User: What surface does this minibinder cover on its target, the Nmd3 N-terminal domain-containing protein from Archaeoglobales?

Target: MEVKHPAILQLRNLPLTNLQRVLERKGFEFEIEKAKKGYDVYFSDVNDARKFISDLKRNYRFKIKMSTKYAGLRKGRVRVLFVYSLRGEEIGEE

Starting binder: SDEFIEKIMEEAEENGNEELLQKAADAATEEIQKYMDEIDFDNVDELFMKLFKKFLKEFVKQQ

This is the structural model for those sequences.
Amino acid sequence: MEVKHPAILQLRNLPLTNLQRVLERKGFEFEIEKAKKGYDVYFSDVNDARKFISDLKRNYRFKIKMSTKYAGLRKGRVRVLFVYSLRGEEIGEE
Amino acid sequence: SDEFIEKIMEEAEENGNEELLQKAADAATEEIQKYMDEIDFDNVDELFMKLFKKFLKEFVKQQ
């Protein structure tokens, strides 16, 4: 298995509480890691990460930046790690 | 499916020349980023793959 977590959500400058319980209640398969200025959420399913982003948009304002990392070729398909960086909007955060 | 693109990907991986594949992935990502607010997240994988193949084909022609 080349990519165990095909999607990573980097959460920065977002006043999230009870992140673990929120993710568990949604039924997502995930791991959370503390980062220098927030949290990184590792999802086992890219669609789950995208659903969570959509949920967050309903309650928070943030910029989204997507990046990808080539993770190999398997059976004629490109395997890609998607990284979504979510940054809450504050003065001077650009 | 594009047999030409698949052959290019196999040759690049066999030769350890994954830089071209990464370059194409970066270009596809940059294109999607321009329309992030308008894009339907449900089909991002399909769009990414379409753009990746397009840019890979372009970069191969430049070699």

Reply: It covers a stretch of the target's strands, including Met66, Thr68, Tyr70, Leu73 and Val78, and reaches Arg50 on a neighbouring helix. All structures and binding effects described here come from computational prediction, not from experiment. Each round makes a swap in the template, the best design so far.

User: Binder Phe48, in helix 3, rests against target Thr68 and Val80. Does p.Phe48Tyr make a better, worse or equivalent binder?

Reply: An equivalent one, by prediction, so Phe48 stays. Tyrosine touches the same residues, suggesting that the ring does the work and the hydroxyl adds little.

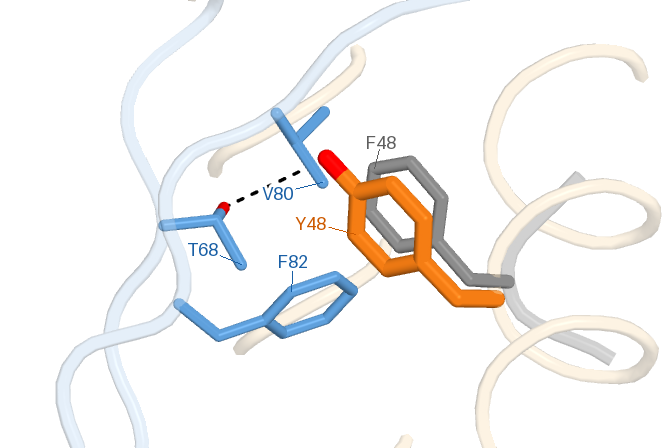
The p.Phe48Tyr swap, with the old side chain gray, the new one orange, and target Thr68, Val80 and Phe82 blue. Each close-up shows one of several predicted models, with close polar atoms joined by dashes; the text goes by what most predictions agree on, which may be fewer bonds.

User: Binder Ile32, in helix 2, touches target Met66. Is the p.Ile32Met variant worse at binding than the template?

Reply: No, they are predicted to be comparable, and the template stands. Methionine also meets target Met66, so either hydrophobic side chain seems to serve.

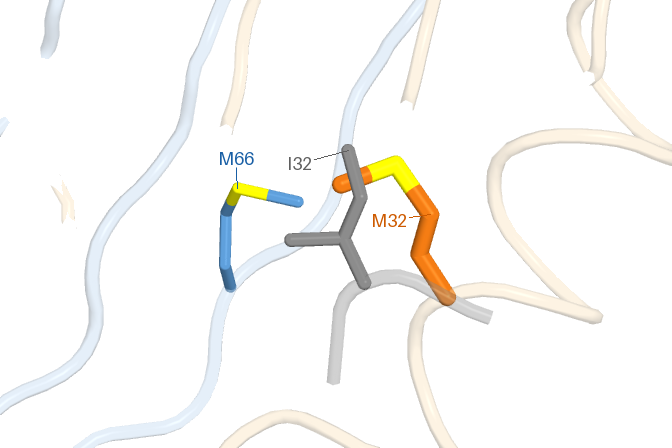
The p.Ile32Met swap beside target Met66.

User: Binder Asp45, in helix 3, forms a salt bridge with target Arg50. How would binding shift with p.Asp45Ser?

Reply: It is not expected to shift, and Asp45 stays. Uncharged serine cannot form that bridge, which may mean the bridge is dispensable, but the variant's placement is too uncertain to tell.

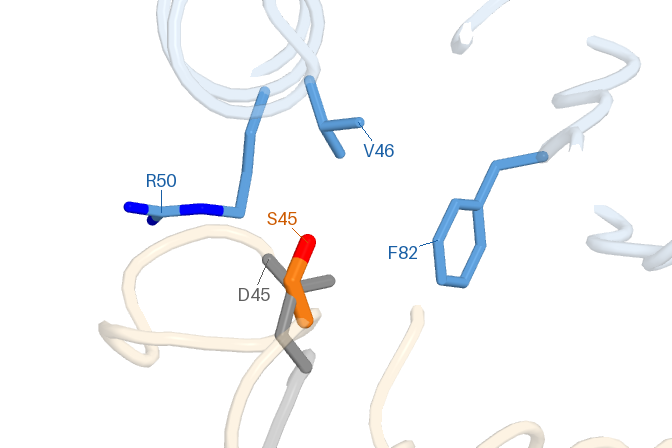
The p.Asp45Ser swap with target Val46, Arg50 and Phe82.

User: Binder Gln33, in helix 2, lies against target Lys65 and hydrogen-bonds to the target backbone at Ile64 and Met66. Would p.Gln33Arg strengthen the grip?

Reply: No, predicted binding stays roughly where it is, so Gln33 remains. The modelled arrangement is unreliable, leaving it unclear whether arginine replaces those bonds.

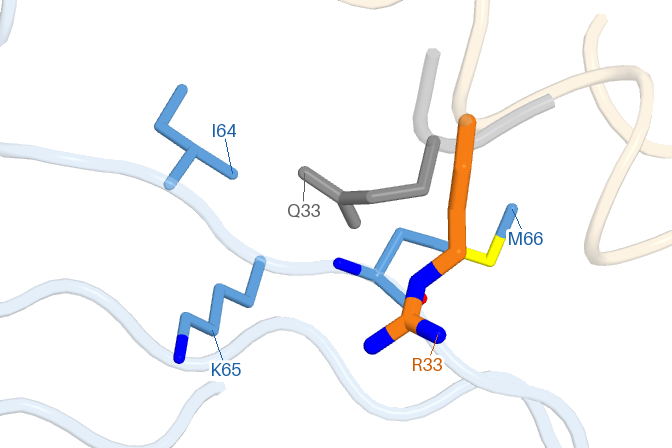
The p.Gln33Arg swap with target Ile64, Lys65 and Met66.

User: Binder Glu13, in helix 1, touches target Leu73 and hydrogen-bonds to its backbone. How does p.Glu13Trp rate: better, worse or equivalent?

Reply: Equivalent in computed binding, so the template is unchanged. Where this variant sits is uncertain, so its contacts offer no explanation.

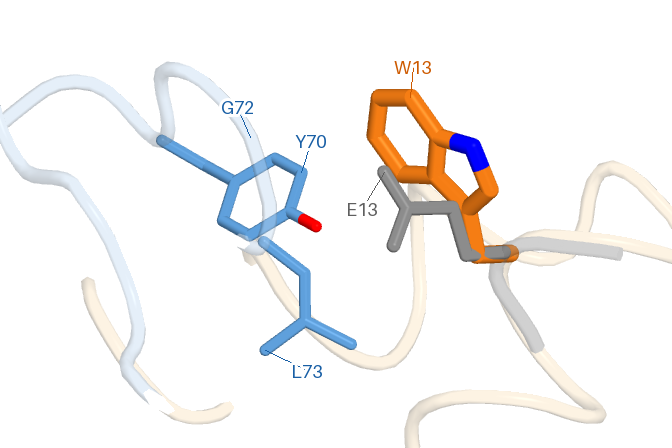
The p.Glu13Trp variant laid onto the earlier design's pose, with target Tyr70, Gly72 and Leu73.

User: Binder Phe41, in helix 3, leans on target Arg50 and Tyr84. Does the p.Phe41Met variant bind worse than the template?

Reply: No, it is predicted to bind far better, and it becomes the template. Methionine keeps those partners and adds target Ile53, perhaps because a flexible chain fits against the target's helix better than a rigid ring. Elsewhere, binder Asp37 gains a salt bridge with target Lys63, while hydrogen bonds link binder Glu13 to target Tyr70 and the backbone of binder Ile39 to target Lys57. The whole binder may be settling more snugly.

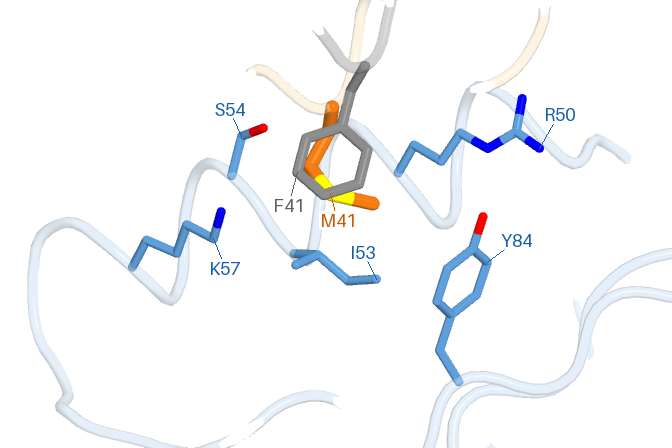
The p.Phe41Met swap with target Arg50, Ile53, Ser54, Lys57 and Tyr84.

User: Binder Val44, in helix 3, also contacts target Arg50. How would binding change if the binder took on p.Val44Ile?

Reply: The prediction shows no real change, so Val44 stays. The larger isoleucine still meets target Arg50 and finds no new partner. The backbone bond from binder Ile39 to target Lys57 disappears, apparently at little cost.

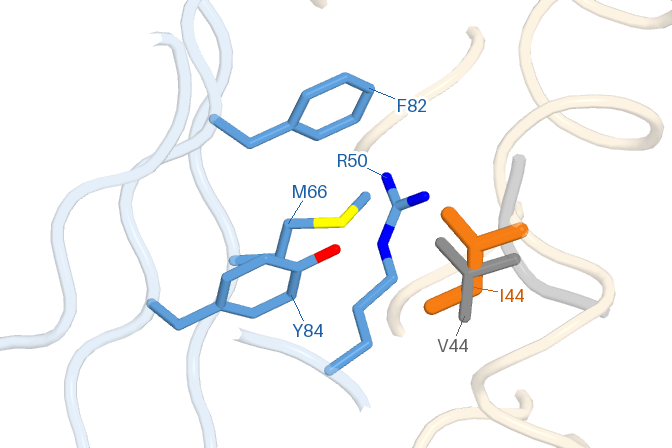
The p.Val44Ile swap with target Arg50, Met66, Phe82 and Tyr84.

User: Binder Ile39 sits in a loop and makes that backbone bond to target Lys57. Would p.Ile39Glu tighten the hold?

Reply: No, it greatly weakens the predicted hold and is dropped. The backbone bond survives and binder Met36 gains contact with target Tyr84, so the contacts do not explain the loss. Possibly isoleucine supports the binder's own fold in a way a charged residue cannot.

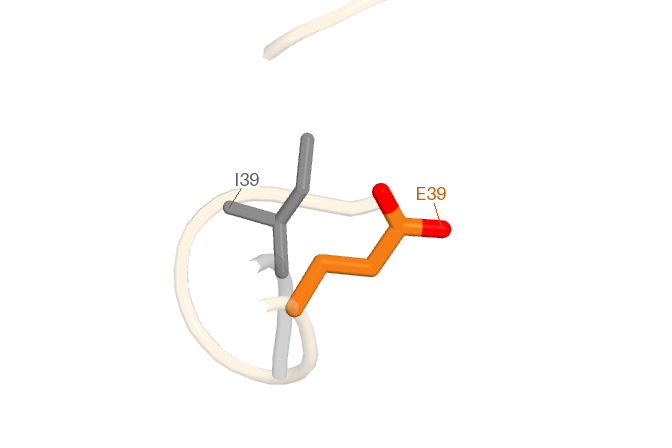
The p.Ile39Glu swap, with no target residue near enough to be drawn.

User: Binder Glu13 now touches target Gly72 and Leu73, and hydrogen-bonds to target Tyr70 and the Leu73 backbone. Is p.Glu13Val better, worse or equivalent?

Reply: Better in predicted binding, and Val13 joins the template. Valine gives up the hydrogen bonds and simply rests on target Leu73. Target Tyr70 gains a hydrogen bond from binder Glu18 and contact with binder Gln22, while binder Thr29 settles against target Thr68. A compact nonpolar residue may suit this spot beside a leucine, since bulky tryptophan brings no gain on the earlier template.

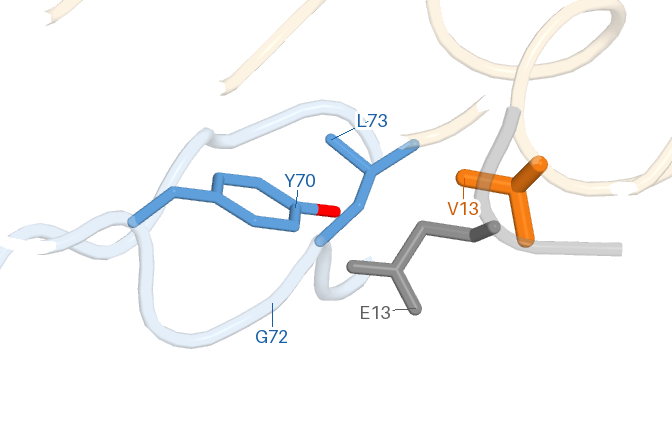
The p.Glu13Val swap with target Tyr70, Gly72 and Leu73.

User: Binder Leu21, in helix 2, lies against target Tyr70. Is the p.Leu21Ile variant a weaker binder than the template?

Reply: No, their computed binding is comparable, and Leu21 stays. Isoleucine keeps the Tyr70 contact, and binder Met9 picks up target Val78. Matching size and hydrophobicity probably make the two interchangeable.

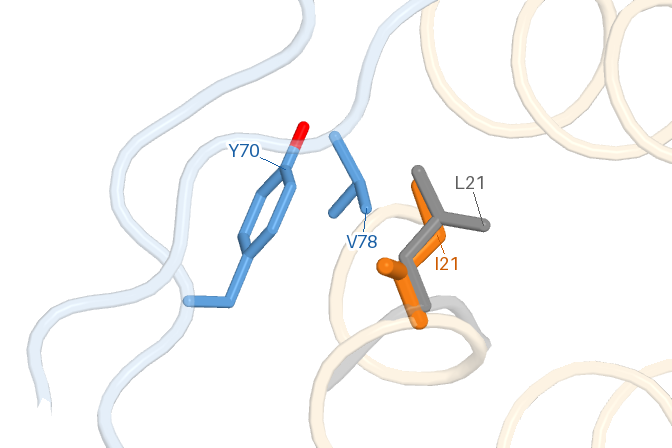
The p.Leu21Ile swap with target Tyr70 and Val78.

User: Binder Ala25, in helix 2, only grazes target Thr68. How would binding respond to p.Ala25Met?

Reply: It is predicted to strengthen, and Met25 is carried forward. Methionine reaches target Tyr70 and Val80, plausibly filling space that alanine leaves empty. Binder Met9 gains target Val78, and binder Gln22 trades its packing against target Tyr70 for a hydrogen bond to the target's Thr68 backbone. Binder Glu18 loses its bond to target Tyr70, and binder Thr29 its contact with target Ser67, but the added nonpolar burial seems to outweigh these.

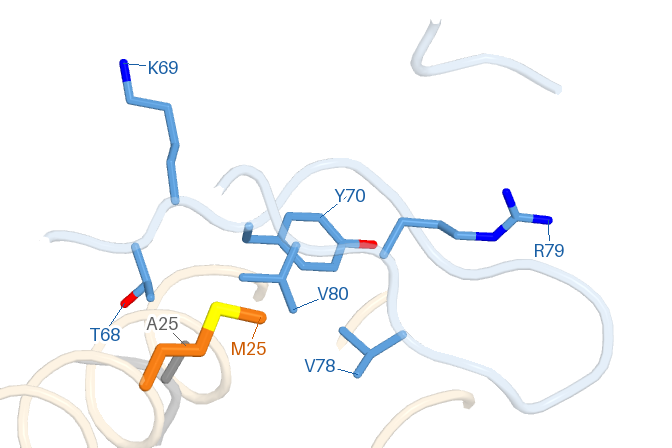
The p.Ala25Met swap with target Thr68, Lys69, Tyr70, Val78, Arg79 and Val80.

User: Binder Phe48 now sits against target Thr68, Val80 and Phe82. Would p.Phe48Arg improve the grip?

Reply: No, the modelled grip weakens, so Phe48 stays. Of those partners arginine keeps only Phe82, and it brings a positive charge near target Arg50. Despite some new contacts elsewhere, binder Gln22 loses its bonds to the target backbone and binder Ile32 leaves target Met66. Since tyrosine is tolerated here, charge repulsion and the missing ring are likely causes.

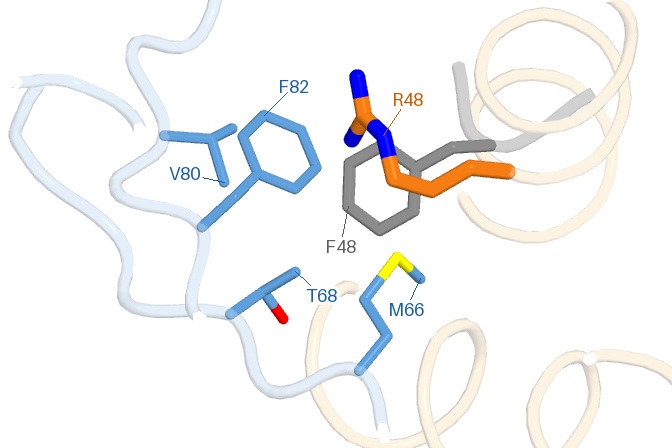
The p.Phe48Arg swap with target Met66, Thr68, Val80 and Phe82.

User: Back at binder Leu21, against target Tyr70, does p.Leu21Trp give a better, worse or equivalent binder?

Reply: A far worse one, by prediction, and the template stands. Tryptophan touches target Tyr70 and Leu73, binder Met36 gains target Tyr84, and binder Asp37 bonds to the target's Ile64 backbone. These added contacts do not account for the drop. With leucine and isoleucine both fitting, the large ring may crowd its neighbours.

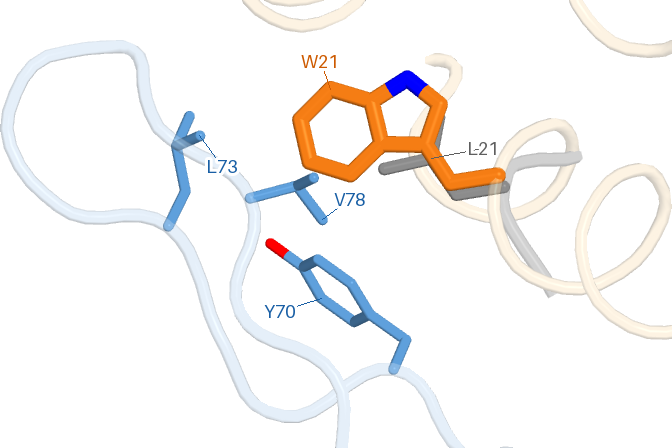
The p.Leu21Trp swap with target Tyr70, Leu73 and Val78.

User: Binder Phe52, in helix 3, covers target Val78. Is the p.Phe52Glu variant worse at binding than the template?

Reply: Yes, it is predicted to be far worse, so Phe52 remains. Glutamate finds no lasting partner on the target. Binder Met9 loses target Leu73, although binder Val13, Leu21 and Met25 pick up contacts. The swap probably puts a charge into a hydrophobic cluster with nothing to offset it.

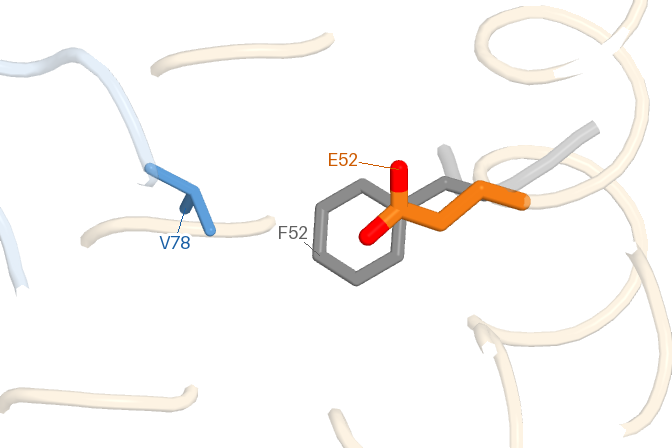
The p.Phe52Glu swap beside target Val78.

User: Binder Thr29, in helix 2, touches target Met66 and hydrogen-bonds to target Thr68. What would p.Thr29Trp do to binding?

Reply: Binding is expected to weaken sharply, and Thr29 is kept. The variant cannot be placed reliably, so its contacts are unknown. Tryptophan removes the hydroxyl and may be too large for a position so close to the target's strand.

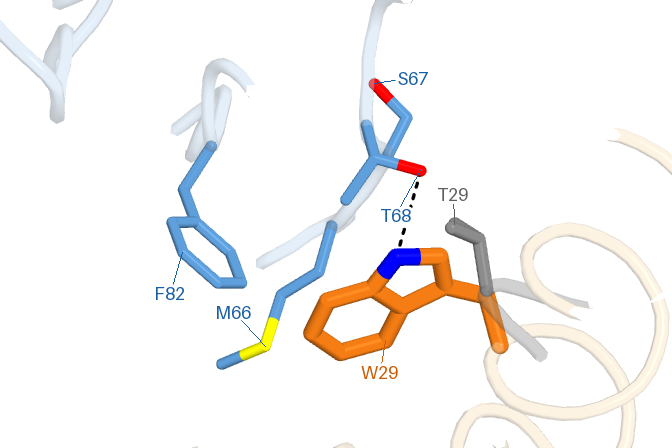
The p.Thr29Trp swap with target Met66, Ser67, Thr68 and Phe82.

User: Binder Asp26, in helix 2, just brushes target Thr68. Would p.Asp26Thr strengthen the hold?

Reply: No, computed binding stays about level, and Asp26 stays. Threonine hardly reaches target Thr68 either, which suggests that neither side chain contributes much.

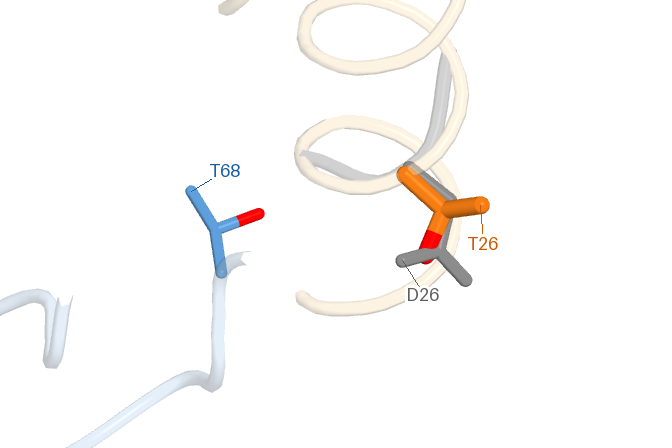
The p.Asp26Thr swap beside target Thr68.

User: Which design comes out best overall?

Reply: The one carrying p.Glu13Val/p.Ala25Met/p.Phe41Met. It is predicted to bind far better than the starting design, and its interface is modelled with confidence.

Final binder: SDEFIEKIMEEAVENGNEELLQKAMDAATEEIQKYMDEIDMDNVDELFMKLFKKFLKEFVKQQ

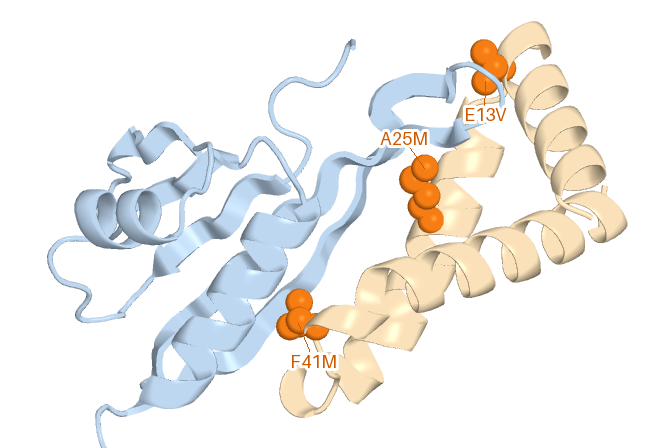
The final complex, with the target pale blue, the binder pale orange, and side chains that differ from the start as orange spheres.

User: What does this target want from a binder?

Reply: The predictions favor nonpolar side chains sized to their sites. The largest gain comes from flexible methionine at binder position 41, against target Arg50, Ile53 and Tyr84. Methionine at 25 reaches target Tyr70 and Val80, and compact valine at 13 meets target Leu73. The binder also does well with leucine or isoleucine at 21, an aromatic ring at 48, and phenylalanine at 52 over target Val78.

Among the polar contacts, binder Gln22 and Gln33 hydrogen-bond to the target backbone, and the binder's small Thr29 bonds to target Thr68. Binder Asp37 and Asp45 pair with target Lys63 and Arg50, respectively. Positions 33 and 45 each tolerate a swap, however, and 22 and 37 are untested.

The predictions disfavor tryptophan at binder positions 21 and 29, arginine at 48 near target Arg50, and glutamate in place of the binder's hydrophobic Ile39 or Phe52.